Q: What is the starting design, and how does it sit on its target, an XRE-family helix-turn-helix transcriptional regulator from Hoyosella?

Target: MGTDFADRLRYLIDNVHPPGRGPYSQAEIVRMVRAHGGTIGEANLSQLLSRKRQHPGFETVKHLCDVFEVPLDFFGPEEEFERIKTHLSRLAADEHSSAEDPINARTNDDTDEIAAAAKELSDEDRSIILDLVRRLRTRRRK

Starting nanobody: QVQLQESGGGLVQPGGSLRLSCAASGTNVFRYGAGWYRQAPGKERELVASIFSGGNTNYAESVEGRFTISRDNVKNTLYLQMNSLKPEDTAMYYCRDFISDSWGQGTQVTVSS

Computed backbone of the complex, before any changes:
């Protein structure tokens, strides 16, 4: 059965927000969805959270994923939900740490290109890339 | 209370480039969602480009491939790089922070020969 849409959306609202403030309001979420080209009202968002509507359309799911910057699989199989949730928990912890992974102190050509591209990313995107790099390094060391 | 101030507008020839900047008072202003809008004389203000927490972007069809939104979260500054400018891009350009719902005062971009 697994975790339903309302619980997953509540998790995003409760846990994916600026560090110096609380969760985004529904008005803020609506503004960001609309800035992504989506269409959602506060009433519709409230109904999804209260389970009065349990089956959002694909576009609504996509734009919520865009706002919170999670893959569509966050609302897919339970296993993918749990994997992404764990990743978001690591991103929150790393945001408090300030220390960057020293991987950029390595070799020059491809590594420098990756590092330069990463400087153009938000802090959150950079953390996602760092987690992927850590996973790949662990796999390759075998 | 967030205050936003645009700069970098001006007069430029067709095909030219400009880079707009929007400086913000406070901290973490553009980090979670912000955009550039424009308003031509006699027209409604329209969204031109937006950027979100993870760096995903959205562009109006009329500017895609020519304009690039970016930000510097350390300097609390939002940018719009505008290349291959056309007379149709002539407008007052505004920055907006989606979290505080704050707007700048605007900077004029005029593209004419």
């Amino acid at each position: 059965m697994g975790t339903d849409f309302a619980d997953r959306l509540r998790y995003l609202i409760d846990n994916v927000h600026p560090p110096g403030r609380g969760p985004y309001s529904q008005a803020e979420i609506v503004r960001m969805v609309r800035a992504h080209g989506g269409t959602i009202g506060e009433a519709n968002l409230s109904q999804l959270l209260s389970r009065k509507r349990q089956h959002p359309g694909f576009e609504t799911v996509k734009h919520l994923c865009d706002v919170f910057e999670v893959p569509l699989d966050f609302f897919g199989p339970e296993e993918e939900f749990e994997r992404i949730k764990t990743h978001l928990s690591r991103l929150a912890a790393d945001e408090h740490s300030s220390a960057e992974d020293p991987i950029n102190a390595r070799t020059n050509d491809d590594t420098d290109e990756i590092a330069a591209a990463a400087k153009e990313l938000s802090d959150e995107d950079r953390s996602i890339i760092l987690d992927l790099v850590r996973r790949l390094r662990t796999r390759r060391r075998k | 209370q967030v205050q936003l101030q645009e700069s970098g507008g001006g007069l430029v020839q067709p095909g030219g480039s400009l880079r707009l900047s929007c400086a913000a008072s406070g901290t973490n202003v553009f980090r979670y969602g912000a955009g550039w809008y424009r308003q031509a004389p006699g027209k409604e203000r329209e969204l031109v480009a937006s950027i979100f927490s993870g760096g995903n972007t959205n562009y109006a069809e009329s500017v895609e491939g020519r304009f690039t939104i970016s930000r510097d979260n350390v300097k609390n500054t939002l940018y719009l790089q505008m290349n291959s400018l056309k007379p149709e891009d002539t407008a007052m350009y505004y920055c907006r922070d989606f979290i505080s719902d704050s707007w700048g005062q605007g900077t004029q971009v005029t593209v004419s020969s």

A: It has no reliably predicted placement. All structures and binding outcomes here are computational estimates, not measurements. Residues are numbered sequentially along each chain, without an antibody scheme. Each variant is made from and compared with the best design so far, called the template.

Q: What do G54N in CDR2 and I99E in CDR3 do together?

A: Neither original residue has dependable contacts. The pair is predicted to be harmful and is dropped. Placement stays too uncertain to suggest why.

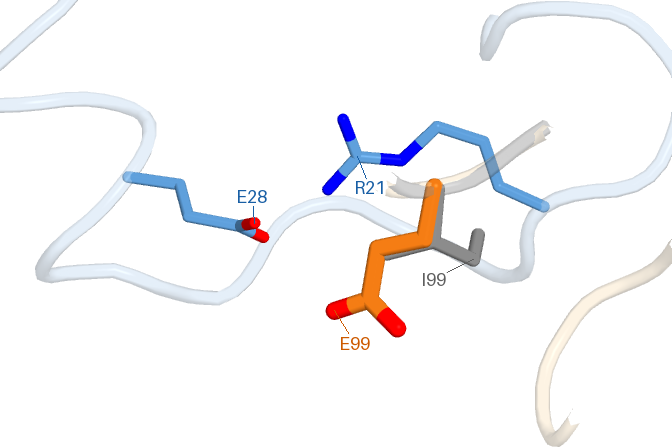
I99E near target R21 and E28, with the old binder overlaid on the new pose, the old side chain gray, the new orange and target residues blue. Each close-up shows one of several predicted models, with close polar atoms joined by dashes; the discussion ignores those that don't recur across predictions.

Q: And Y32N in CDR1 with I99T?

A: Their original partners are also unknown. The calculation disfavors this variant, which likewise lacks a clear pose, and neither mutation can be blamed individually.

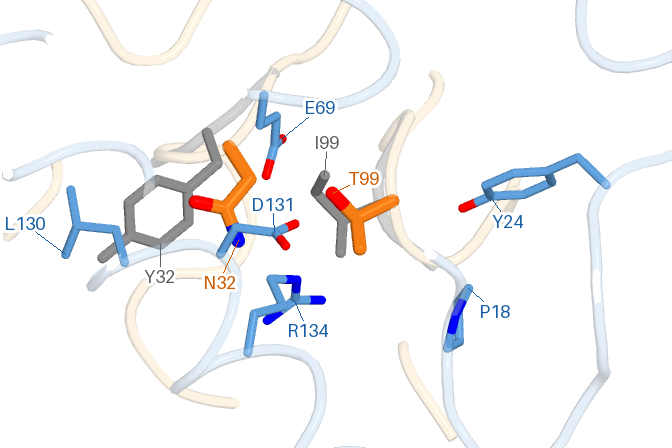
Y32N and I99T, with the old binder overlaid on the new pose, near target P18, Y24, E69 and R134.

Q: What about F52H in CDR2?

A: F52 has no established contacts. Histidine is predicted to be harmful, with no trustworthy interface to explain it.

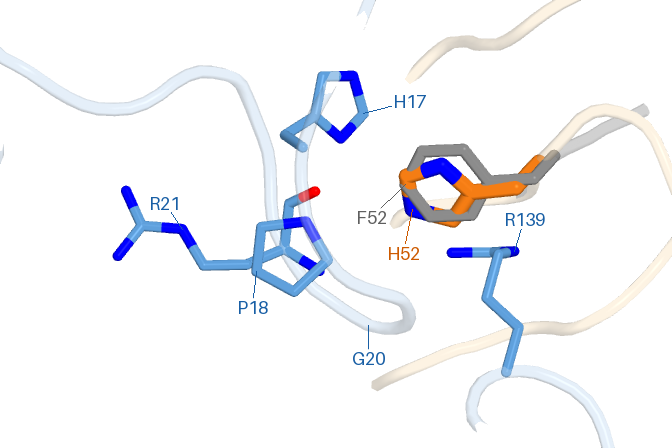
F52H, with the old binder overlaid on the new pose, near target H17, P18 and R21.

Q: How does R31G in the binder's CDR1 fare?

A: What this arginine touches is uncertain. Removing its side chain is disfavored for reasons the unsettled pose cannot reveal, so the starting design remains the template.

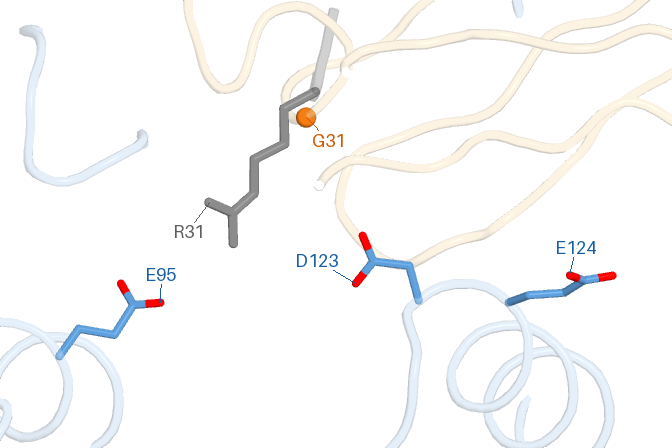
Binder R31G with target E95, D123 and E124.

Q: What happens with F52L and S53F, both in CDR2?

A: Again the old contacts are unknown. The pair is strongly favored and becomes the template. A confident pose emerges, with L52 against target H36, V67 and E69, and F53 against target P18. These nonpolar side chains probably anchor the loop, though their contributions cannot be separated here.

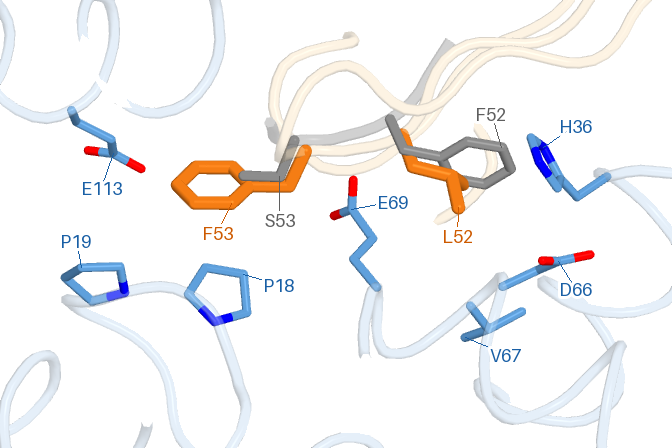
F52L and S53F, with the old binder overlaid on the new pose, near target P18, H36, V67 and E69.

Q: Next along that loop, what does G54R do?

A: G54 makes a backbone hydrogen bond to target E69. Arginine is predicted to be helpful and is kept. The pose shifts and the bond survives, while the new side chain lies against target E69 and L91 and forms a salt bridge with E95. A long, positive residue seems to suit this acidic patch.

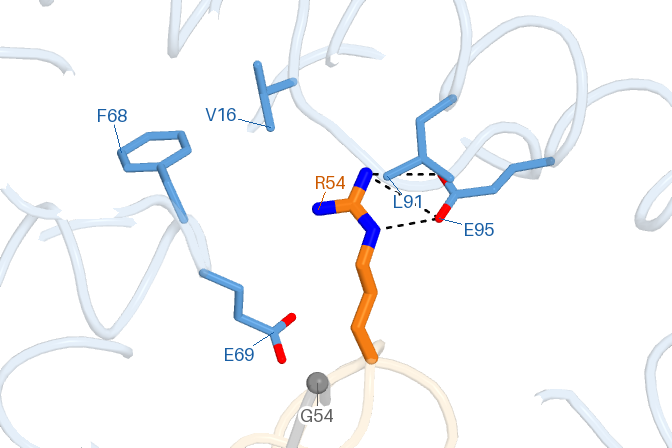
G54R with target E69, L91 and E95.

Q: Back in CDR1, what about Y32D?

A: Y32 rests on target P18. The calculation favors aspartate, which joins the template. D32 still meets P18 and adds packing and a hydrogen bond with target Y24, a plausible source of the gain. Binder R31 now reaches target P18 and binder I99 reaches target E28. There are possible costs too: binder R31 nears the similarly charged target R21, and binder F98 loses a backbone hydrogen bond to target R31.

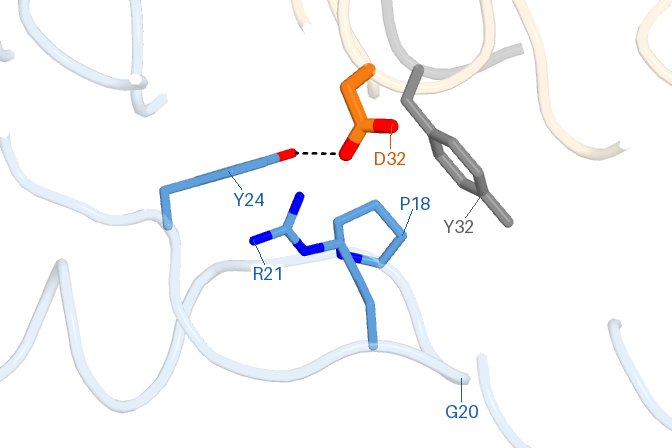
Y32D with target P18, R21 and Y24.

Q: How does F53L compare?

A: F53 contacts target P18 and E95. Leucine is predicted to be harmless but no improvement, so phenylalanine stays. L53 gives up E95 while retaining P18, suggesting that nonpolar contact with the proline matters more than aromaticity.

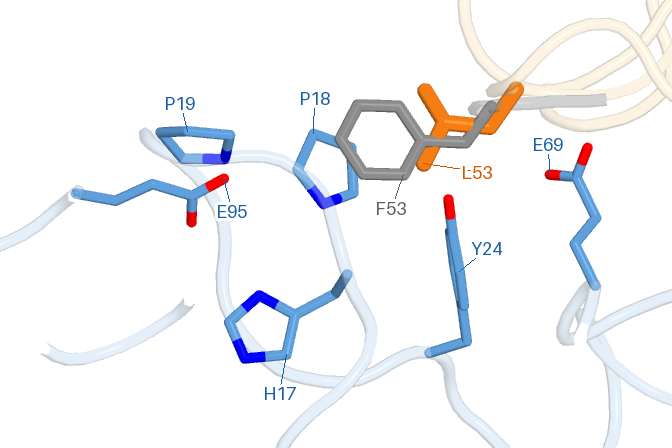
F53L with target P18 and E95.

Q: What does F98P do in CDR3?

A: F98 sits against target A35, in a helix. Proline is disfavored and left out. It keeps that contact and adds packing and a backbone hydrogen bond with target R31, but the binder's framework Y37 loses its hydrogen bond to the A35 backbone. Proline's rigid ring may alter how the surrounding surface fits.

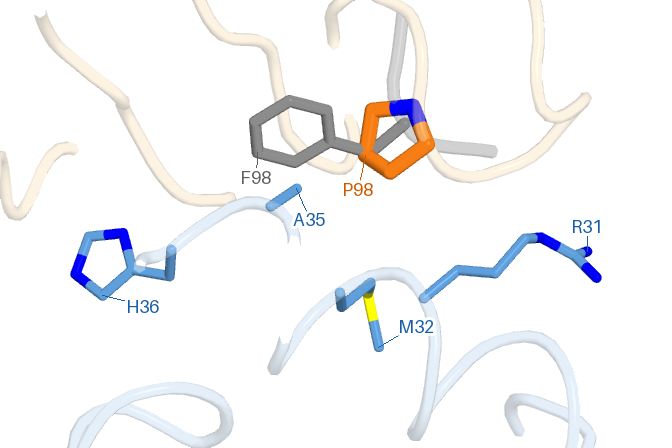
F98P with target R31, M32, A35 and H36.

Q: And F53K, at the ring that touches target P18 and E95?

A: This mutation is predicted to be harmful, and the template stands. K53 forms a salt bridge with target E95 and a backbone hydrogen bond to E69, but leaves P18. Meanwhile, binder R54 loses its own E95 bridge and its contact with target L91. Lysine appears to sacrifice nonpolar packing only to compete with its neighbor.

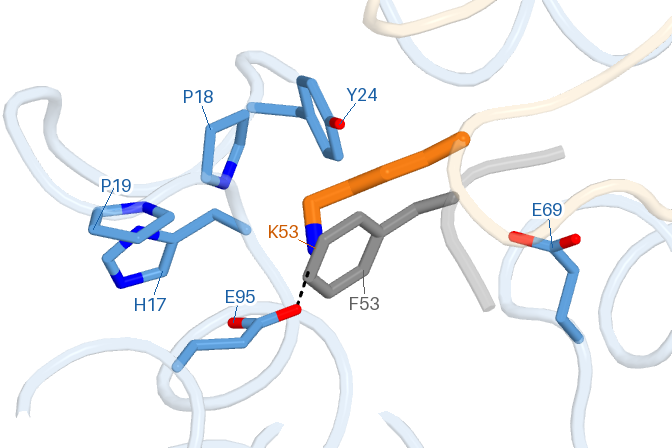
F53K with target P18, E69 and E95.

Q: What if F98N replaces the ring lying on target A35?

A: The calculation strongly disfavors it. N98 still touches A35, but the pose moves. Despite new contacts elsewhere, binder S50 loses its packing against target H36, F53 leaves target E95, and G55 loses its backbone bond to target E69. A small polar residue may be unable to maintain the binder's orientation.

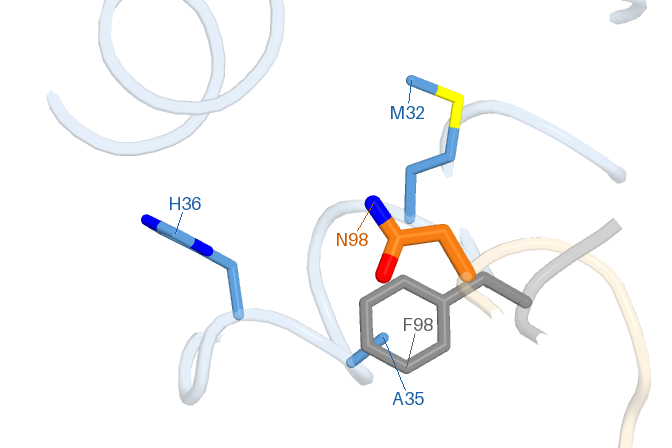
F98N with target M32, A35 and H36.

Q: How about L52H combined with I99R?

A: L52 nestles among target H36, V67 and E69, while I99 touches target Y24 and E28 and bonds through its backbone to target R31. The pair is predicted to be very harmful and is discarded. H52 hydrogen bonds to the V67 backbone but packs only against E69, and binder S50 loses its hold on H36. R99 keeps E28 and the backbone bond, but leaves Y24 and approaches the positive target R21. Lost packing and charge repulsion could both contribute.

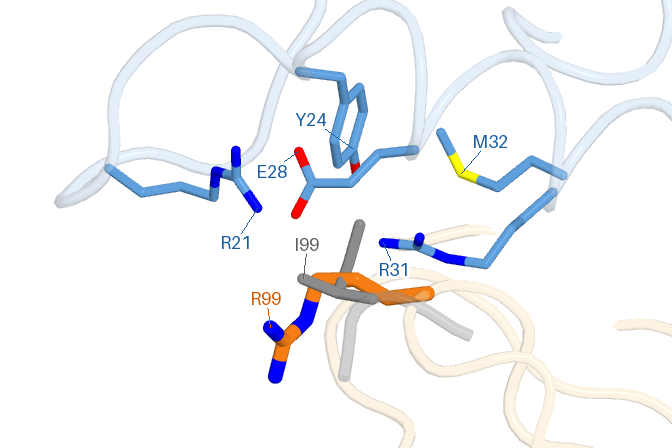
I99R with target R21, Y24, E28 and R31.

Q: What does D32N do?

A: D32 touches target P18 and Y24, hydrogen bonding to the latter. Its neutral counterpart is disfavored, so aspartate stays. N32 retains only P18, while binder R31 loses target P18 and I99 loses target E28. Since the two side chains are similar in size, the carboxylate probably matters as a better partner for the tyrosine hydroxyl.

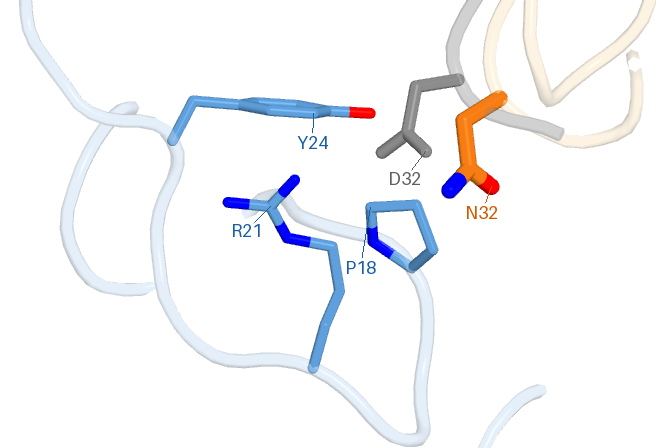
D32N with target P18, R21 and Y24.

Q: And F98L, at the contact with target A35?

A: It is strongly disfavored, and F98 remains. Leucine touches target M32 and A35 and makes a backbone bond to target R31, but the pose shifts. Although other contacts appear, the hydrogen bonds from binder D32 to target Y24 and binder Y37 to target A35 disappear. Being hydrophobic seems insufficient here, and phenylalanine's shape may help position the wider interface.

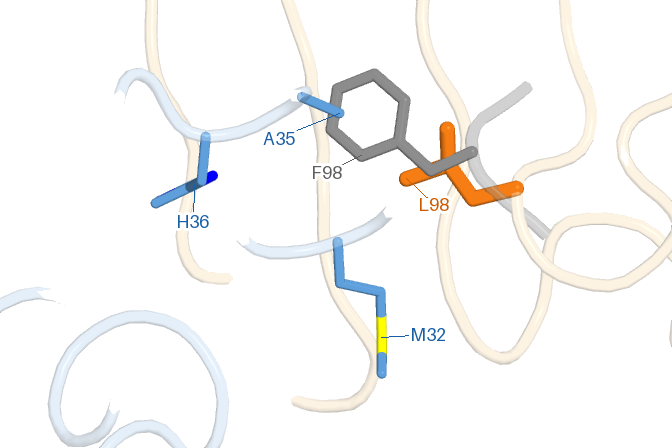
F98L with target M32, A35 and H36.

Q: What comes of N56S in CDR2?

A: N56 hydrogen bonds to the backbone of target D66, and meets target E69 through packing and its own backbone bond. Serine is predicted to be helpful and is carried forward. It gives up D66, keeps both E69 interactions and adds another hydrogen bond to E69. Its short hydroxyl side chain may fit more comfortably beside that glutamate.

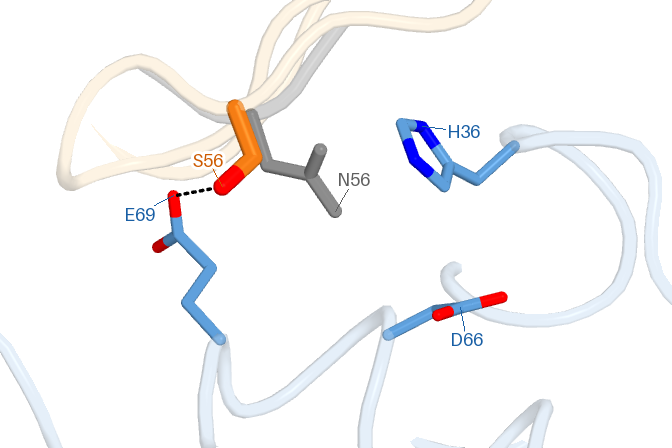
N56S with target H36, D66 and E69.

Q: What about F53V?

A: F53 still lies against target P18 and E95. The calculation disfavors valine, which only grazes target P18 and E69. Binder D32 also loses P18, though it gains a salt bridge with target R21. Valine is probably too short to cover the proline as phenylalanine or leucine can.

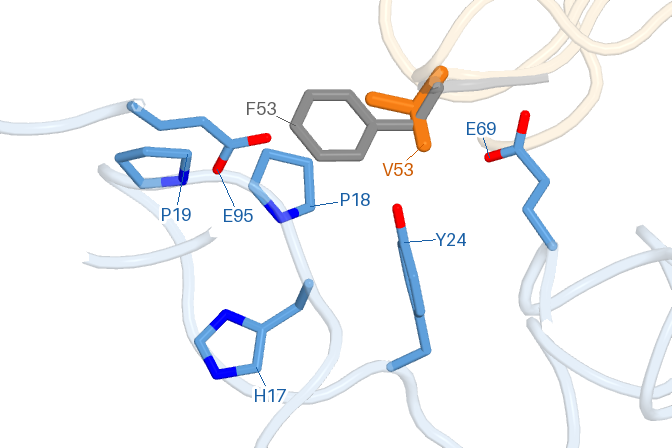
F53V with target P18, E69 and E95.

Q: Which design is best overall?

A: The one carrying Y32D, F52L, S53F, G54R and N56S. It is strongly favored over the start and has a confidently predicted interface.

Final nanobody: QVQLQESGGGLVQPGGSLRLSCAASGTNVFRDGAGWYRQAPGKERELVASILFRGSTNYAESVEGRFTISRDNVKNTLYLQMNSLKPEDTAMYYCRDFISDSWGQGTQVTVSS

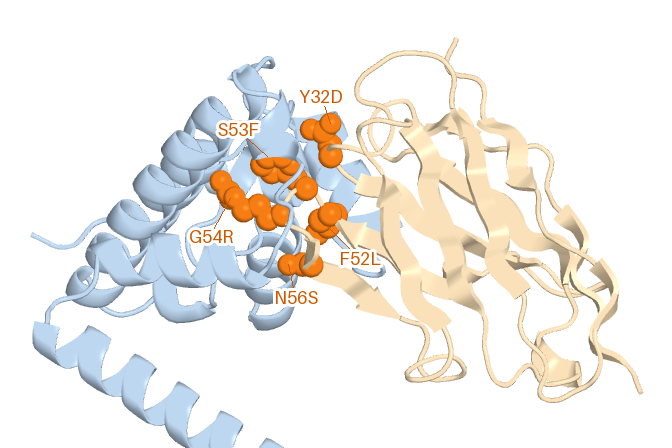
The final complex, with the target pale blue, the binder pale orange and side chains that differ from the start as orange spheres.

Q: So what does this target want from a binder?

A: The predictions favor an interface centered on CDR2. That means leucine at 52 against target H36 and V67, phenylalanine or leucine at 53 over target P18, and arginine at 54 reaching target E95. The backbone of binder residues 54 to 56 bonds to target E69, helped by serine at 56. Nearby, binder L47, S50 and N58 surround target H36, and binder Y37 bonds to target A35.

In the other loops, they favor aspartate at 32 for target Y24 and phenylalanine at 98 on target A35. Isoleucine at 99 covers target Y24, E28 and M32, although no variant changes it alone.

They argue against valine or lysine at 53, asparagine at 32, histidine at 52, and proline, asparagine or leucine at 98. A new hydrogen bond or salt bridge often fails to improve predicted binding when it comes at the expense of existing contacts.